The target was a DeoR family transcriptional regulator from Enterobacteriaceae.

Target sequence: MAKPSTSLLKRRLDIAEIVRKNGEIKVDDLAEMLAVSGVTIRNDLNYLEQQGYLKRSFGVAIYTAQAGAPV

Starting nanobody, numbered sequentially along the chain: QVQLVESGGGLVQAGGSLRLSCAASGYTDSIDWVGWFRQAPGKEREGVAAMIISYGIPLYADSVKGRFTISRDKGKNTVYLQMDSLKPEDTATYYCAARLVDGDDADDLQWGQGTQVTVSS

Structure prediction before any mutation:
């Protein structure tokens, strides 16, 4: 099977895993790790923050999600 | 080892609805997230919706937000994709995929066989 292309959703899932495993991480380090622009990483982090998965503060993404009941 | 089986695809007119199912078996407690991806002819596979299982938090592609809803039945190890207000542009083969918590590579996913969704005008 051909490897699926990078997509917005897949990238956001990867970010979620990285932030969870690190607890907190600099936004610039995330952009470098994923080889994306600062605009791209900030848009992804805004989406995840709106969902309650993390919080952005002073150039850092901080894991804040709590386990929820399955839907 | 996890196995994924999709079902629920079919032919539907624009504006219609379908519900896809992804049944998981095997070591399902090892699943980090389950998601839906799609691939139309001549296009690259793209993510549609996913659920991070431990958090119950759904994520959606912008193109389907507000029209598609991902949900889970933990008792049956099944993830659903409710697709409403379908458009011809949604025509694709839909694949279920799972990321395992013990995976060493972020791109190392477990994939289902796919189910065809065709939306006619």
């Amino acid at each position: 099977m051909a490897k699926p292309s990078t997509s917005l959703l897949k990238r956001r899932l990867d970010i979620a895993e990285i932030v969870r495993k690190n607890g907190e991480i600099k936004v610039d380090d995330l952009a470098e790790m994923l080889a994306v622009s600062g605009v791209t990483i900030r848009n992804d982090l805004n989406y995840l923050e709106q969902q309650g998965y993390l919080k952005r503060s002073f150039g850092v993404a901080i894991y804040t999600a709590q386990a929820g009941a399955p839907v | 080892q996890v196995q994924l089986v999709e079902s629920g695809g079919g032919l539907v007119q624009a504006g219609g609805s379908l519900r896809l199912s992804c049944a998981a078996s095997g070591y399902t407690d090892s699943i980090d997230w389950v998601g839906w991806f799609r691939q139309a002819p001549g296009k690259e596979r793209e993510g549609v919706a996913a659920m991070i299982i431990s958090y119950g938090i759904p994520l959606y592609a912008d193109s389907v937000k507000g029209r598609f809803t991902i949900s889970r039945d933990k008792g049956k190890n099944t993830v659903y994709l409710q697709m409403d207000s379908l458009k011809p542009e949604d025509t694709a083969t839909y694949y279920c995929a799972a990321r395992l918590v013990d995976g060493d590579d972020a791109d190392d996913l477990q994939w289902g066989q796919g189910t065809q969704v065709t939306v006619s005008s």

Every structure and binding effect described here was computed rather than measured.

W33R/Y55R/A106Y was predicted to be unfavorable for binding. In the starting nanobody, W33 of CDR1 lay against target L13, Y55 of CDR2 rested on target Y53, Y63 and A65, and A106 of CDR3 made a backbone hydrogen bond to target K10. The variant could not be placed reliably on the target. Trading two aromatic rings for charged side chains may have spoiled the packing, but no single mutation could be blamed. The starting sequence remained the working design.

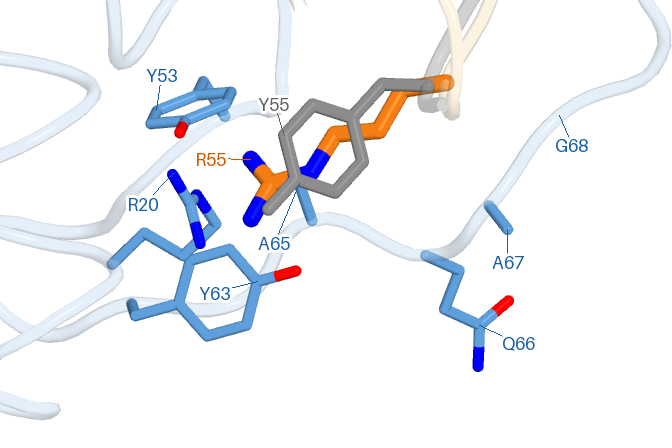
Y55R is overlaid on the earlier pose near target Y53, Y63 and A65, with the old side chain gray, the new one orange and target residues blue. Throughout, dashed lines are the polar contacts of just the one model drawn; the text goes by what most predictions agree on, which may be fewer bonds.

With G56D, predicted binding improved relative to the working design. G56, in CDR2, had only grazed target A69, and the aspartate made no lasting contact with the target, so the contacts did not explain the gain. G56D was carried forward.

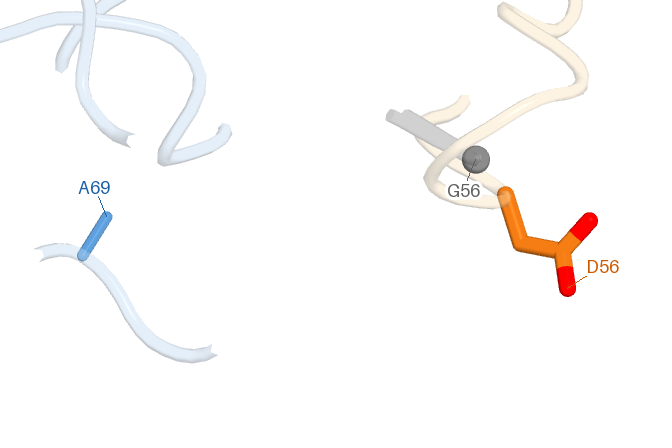
G56D is shown beside target A69.

The computed binding outcome for P58T, compared with the working design, was a loss. Proline and threonine at this CDR2 position both just brushed target Y47 and Q51, leaving no evident cause at the interface. Proline was kept.

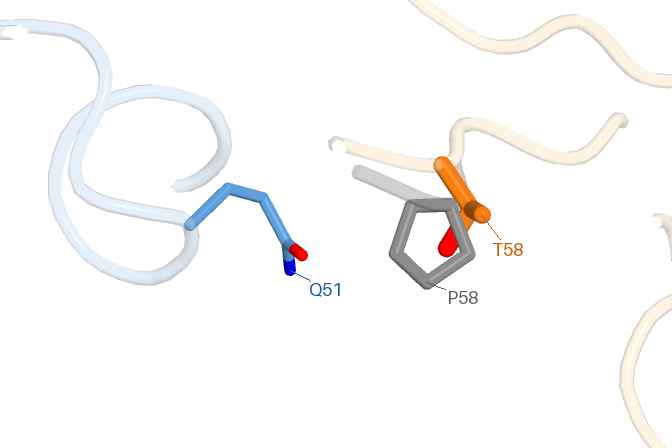
P58T is shown with target Q51.

W33R/R99M/D107E was predicted to be strongly unfavorable for binding. Binder W33 had packed against target K10 and L13, while in CDR3, R99 formed a salt bridge with target E17 and D107 formed one with target K10. The variant had no dependable pose. Arginine at 33 could have been repelled by target K10, methionine could not form a salt bridge, and glutamate kept the charge but changed its reach. These effects could not be separated, and all three mutations were dropped.

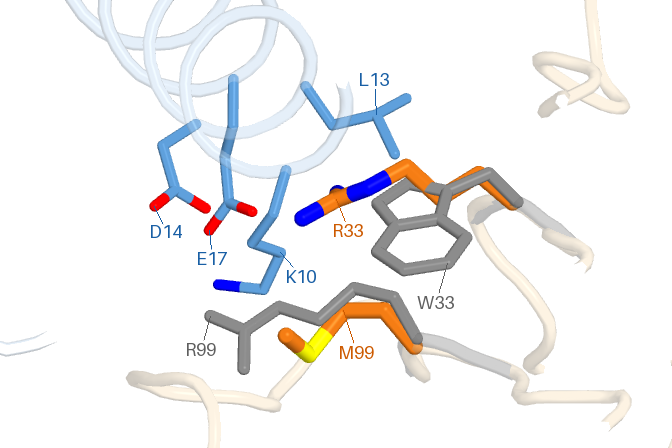
W33R and R99M are overlaid on the earlier pose with target K10, L13, D14 and E17.

With D107Y, modelled binding weakened greatly relative to the working design. The mutation removed the carboxylate that had paired with target K10, and no convincing complex emerged. With the rest of the binder as it then stood, that charge pair seemed to help hold CDR3 in place. The variant was set aside.

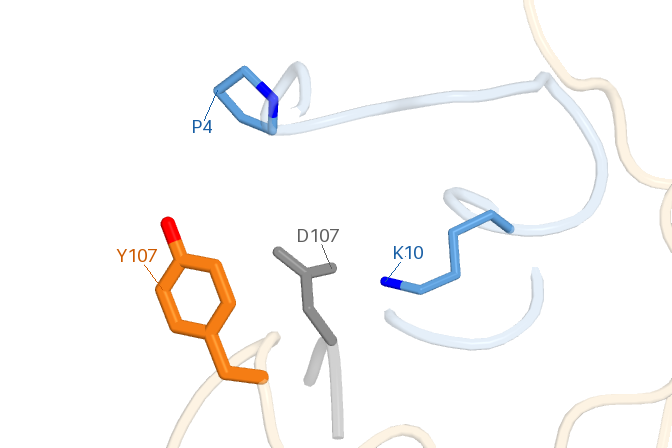
D107Y is shown with target P4 and K10.

The predicted outcome for W33Y/R99Y/A106W, set against the working design, was a large loss. Binder W33 had covered target K10 and L13, R99 had paired with target E17, and A106 had made a backbone hydrogen bond to target K10. No trustworthy pose was found. A smaller ring, a missing charge and added bulk in CDR3 were all plausible causes, and any relief of the repulsion between binder R99 and target K21 was apparently too little to compensate. None of the mutations was kept.

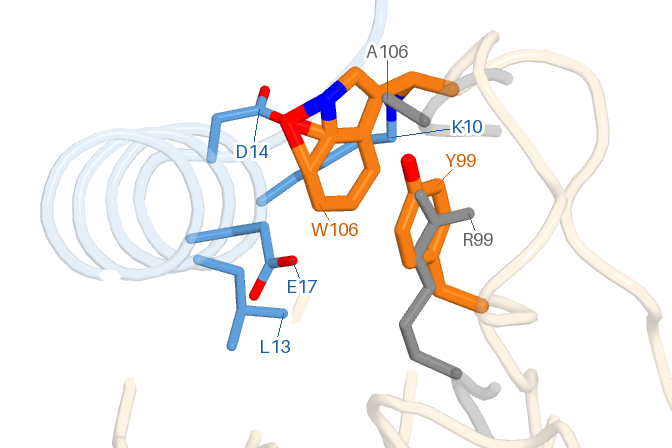
A106W and R99Y are shown with target K10, L13, D14 and E17.

D107V was computed to be highly unfavorable for binding and was discarded. Valine could not maintain the salt bridge to target K10, and the binder's placement was again uncertain. Since a small branched residue and a large aromatic one had fared alike, the lost charge seemed a likelier cause than size in this sequence background.

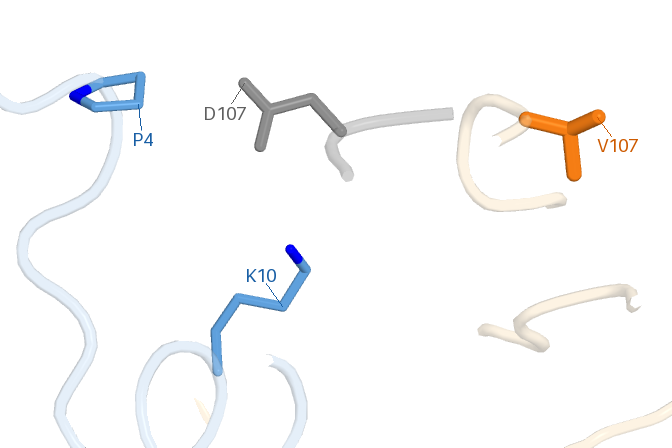
D107V is overlaid on the earlier pose near target P4 and K10.

With L59S, predicted binding fell far below that of the working design. L59, in CDR2, had nestled among target L9, L13 and Y47, a hydrophobic patch formed by helical residues. The serine variant had no reliable pose. A short, polar side chain probably could not cover that surface as leucine did, and leucine stayed.

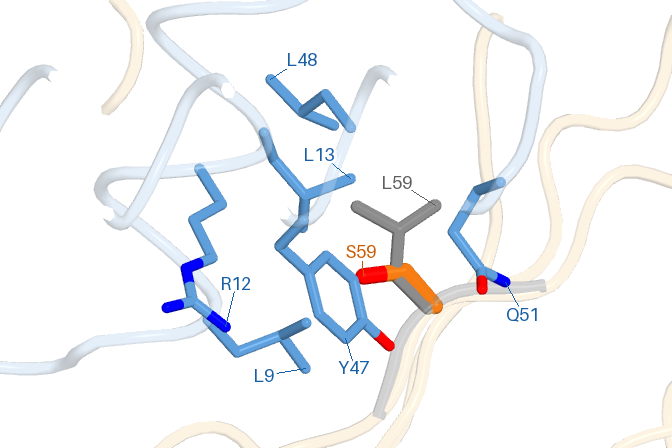
L59S is overlaid on the earlier pose among target L9, L13, Y47 and L48.

The modelled binding outcome for Y55V/A106G/D107Y, compared with the working design, was a gain. Binder Y55 had been packing against target Y63 and hydrogen bonding to it, whereas valine settled against target Y53 and A65. In CDR3, both the backbone hydrogen bond and the salt bridge to target K10 disappeared, and neither G106 nor Y107 held a steady contact. D107Y had been very costly alone, so its effect evidently depended on its companions. New packing at 55 or a more flexible backbone at 106 may have compensated, but neither mutation was tested separately. All three entered the working design.

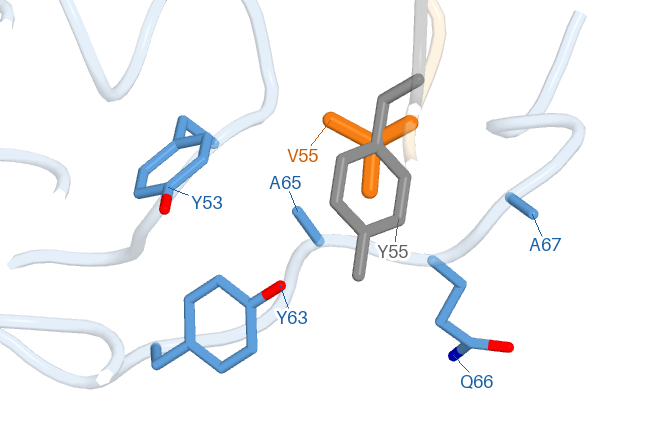
Y55V is shown with target Y53, Y63 and A65.

D32S was predicted to be unfavorable for binding. D32, in CDR1, had formed a salt bridge with target R20 while sitting close to the like charge of target E17. Serine replaced that repulsion with a hydrogen bond to E17, but gave up the salt bridge, and binder I52 also lost its packing against target L13. The charge pair was probably worth more than the new hydrogen bond, and aspartate was retained.

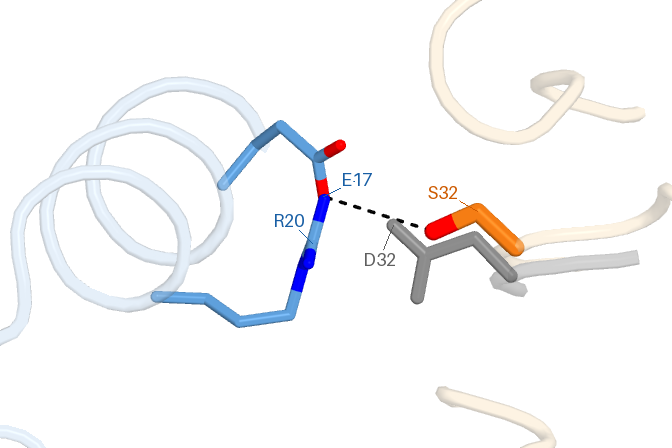
D32S is shown with target E17 and R20.

With V55L/I57S/L59Y, computed binding weakened sharply relative to the working design. These CDR2 residues had covered a largely hydrophobic surface: V55 met target Y53 and A65, I57 met target Q51 and Y53, and L59 met target L9, L13, Y47 and L48. The variant found no credible placement. Enlarging two side chains while making the third small and polar may have ruined the fit, though their separate shares were unknown. The working design stood.

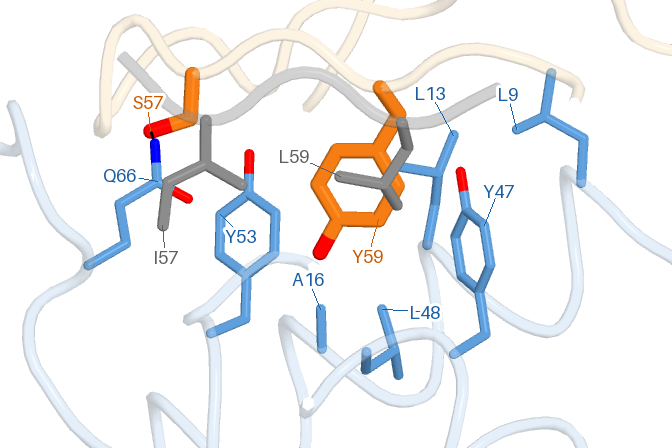
L59Y and I57S are shown with target L9, L13, Y47, L48 and Y53.

The predicted binding outcome for L109P, against the working design, was a gain. Proline packed against target K10 as leucine had, and the new contacts arose elsewhere in CDR3. Binder V101, G103 and Y107 gained backbone hydrogen bonds to target R20, K21 and K10, respectively, although binder I52 lost its contact with target L13. Proline restricts the backbone, so it may have favored a loop shape that lay well along the target helix. L109P was carried forward.

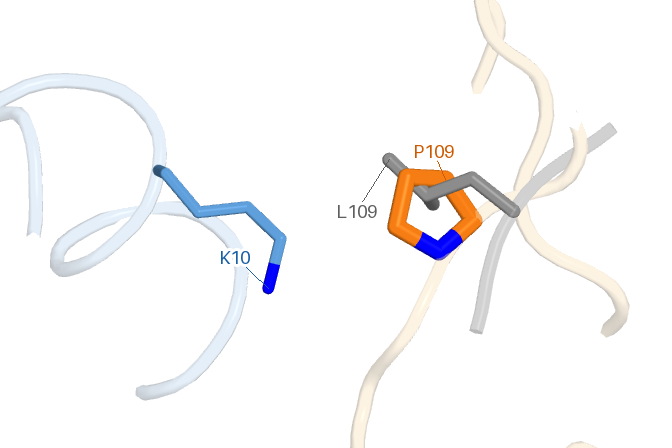
L109P is shown beside target K10.

Y107V was modelled as unfavorable for binding. In the working design, binder Y107 now lay across target D14, E17 and I18, besides making its backbone hydrogen bond to K10. Valine kept none of this. Binder P109 also came away from target K10, and binder D105 ended up near the like charge of target E17. The broad ring apparently reached a helix surface that valine could not, and tyrosine stayed.

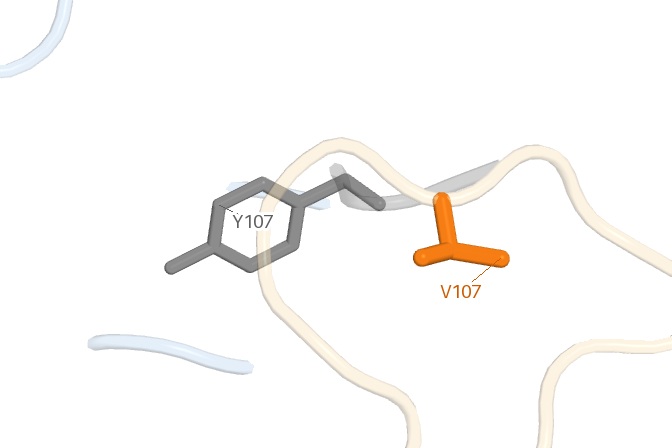
Y107V is shown with the old binder overlaid on the new pose and no target residue near enough to draw.

With T28I, predicted binding was essentially unchanged from the working design. Neither side chain at this CDR1 position engaged the target in a lasting way, so the extra hydrophobic surface presumably had nothing to pack against. The mutation was not adopted.

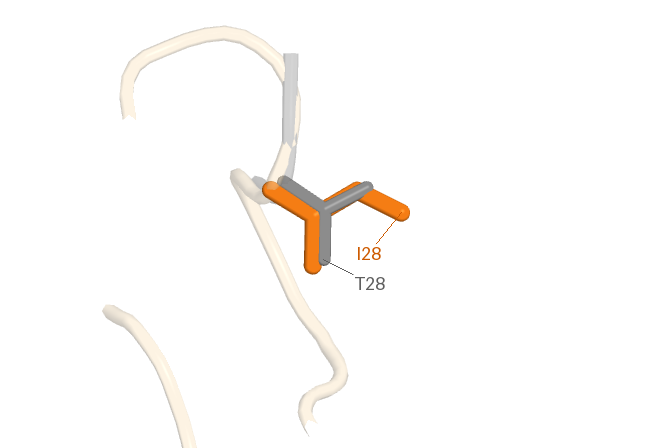
T28I is shown with no target residue close enough to draw.

The computed outcome for P58S, compared with the working design, was a wash. Binder P58 had by now acquired a backbone hydrogen bond to target Q51, whereas serine only skimmed target Y47 and Q51. Neighboring binder L59 also lost its packing against target L13, L48 and Q51. The contacts did not explain why these losses were tolerated when threonine had been costly in an earlier background. Proline remained.

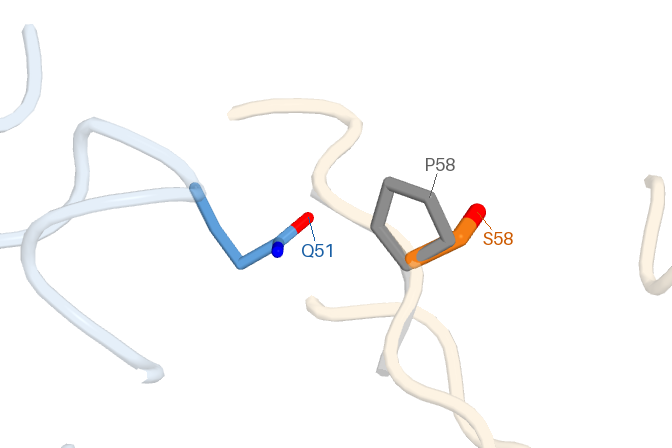
P58S is shown beside target Q51.

G103P was predicted to be unfavorable for binding. The backbone hydrogen bond from this CDR3 glycine to target K21 was lost, and proline made no stable contact in its place. Binder Y107 also lost its hydrogen bond to target K10 and its packing against target D14 and E17. Glycine allows backbone angles that proline forbids, so the restraint that seemed to help at 109 may have distorted the loop here. Glycine was kept.

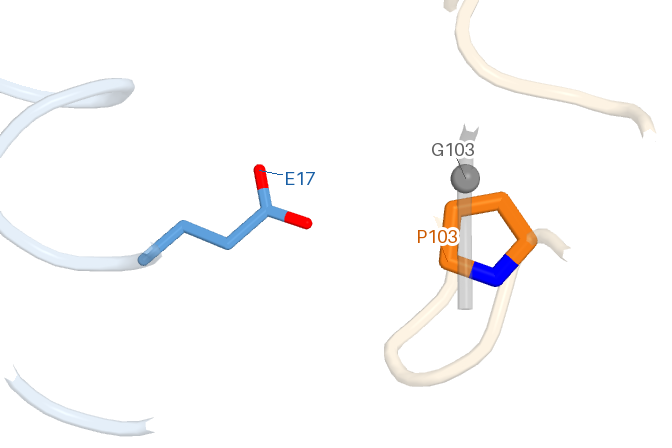
G103P is shown with target E17.

With V101A, expected binding stayed about level with the working design. Alanine preserved the backbone hydrogen bond from this CDR3 position to target R20, which suggested that the main chain mattered more here than valine's extra bulk. The working design kept valine.

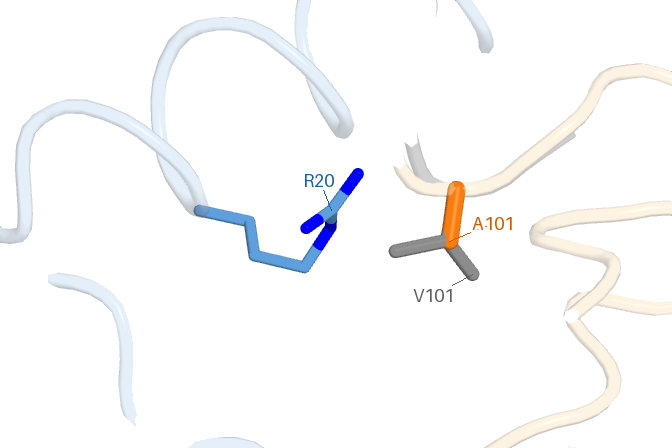
V101A is shown beside target R20.

The predicted binding outcome for A50S, relative to the working design, was a large loss. Serine at this CDR2 position still touched target L13, as alanine had, but binder V101, G103 and Y107 lost their backbone hydrogen bonds to target R20, K21 and K10. A hydroxyl is costly to bury against leucine, and it may have shifted the binder enough to disengage CDR3. Alanine was retained.

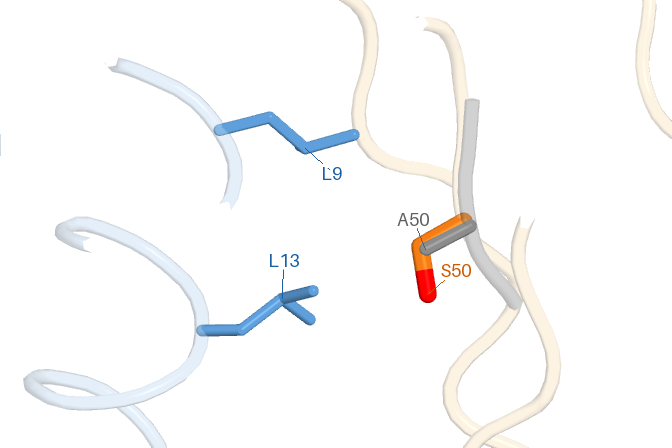
A50S is shown with target L9 and L13.

The best design overall carried Y55V/G56D/A106G/D107Y/L109P. It was predicted to bind far better than the starting nanobody, and its interface was modelled with confidence.

Final sequence: QVQLVESGGGLVQAGGSLRLSCAASGYTDSIDWVGWFRQAPGKEREGVAAMIISVDIPLYADSVKGRFTISRDKGKNTVYLQMDSLKPEDTATYYCAARLVDGDDGYDPQWGQGTQVTVSS

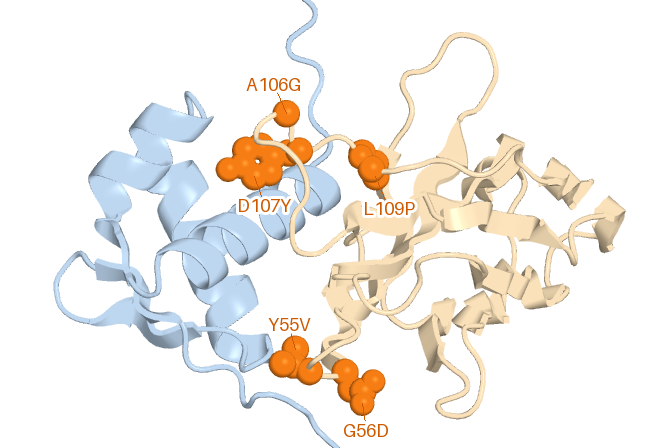
The final complex is shown with the target pale blue, the binder pale orange and the side chains that differ from the start as orange spheres.

Taken together, the predictions favored a binder that covered the target's hydrophobic surface with closely fitting nonpolar side chains. That meant alanine at binder position 50 against target L13, and leucine at 59 among target L9, L13, Y47 and L48. Serine at either position brought a large predicted loss. The best design also set V55 and I57 against target Y53, and W33 against target K10 and L13, although these positions were only ever changed in combination. Among its charged contacts, aspartate at 32 was favored opposite target R20, while the case for arginine at 99 opposite target E17 rested on combined mutations. Aspartate at 56 was also preferred, for no reason visible in the contacts.

In CDR3, the predictions favored a loop able to make backbone hydrogen bonds along the target helix from K10 to K21, with glycine at binder position 103, proline at 109 and tyrosine at 107 lying across target D14, E17 and I18. That tyrosine was accepted only once it came with Y55V and A106G. The changes to avoid were small polar residues in the hydrophobic patch, proline at 103, valine at 107, and the removal of a salt bridge without compensating changes elsewhere.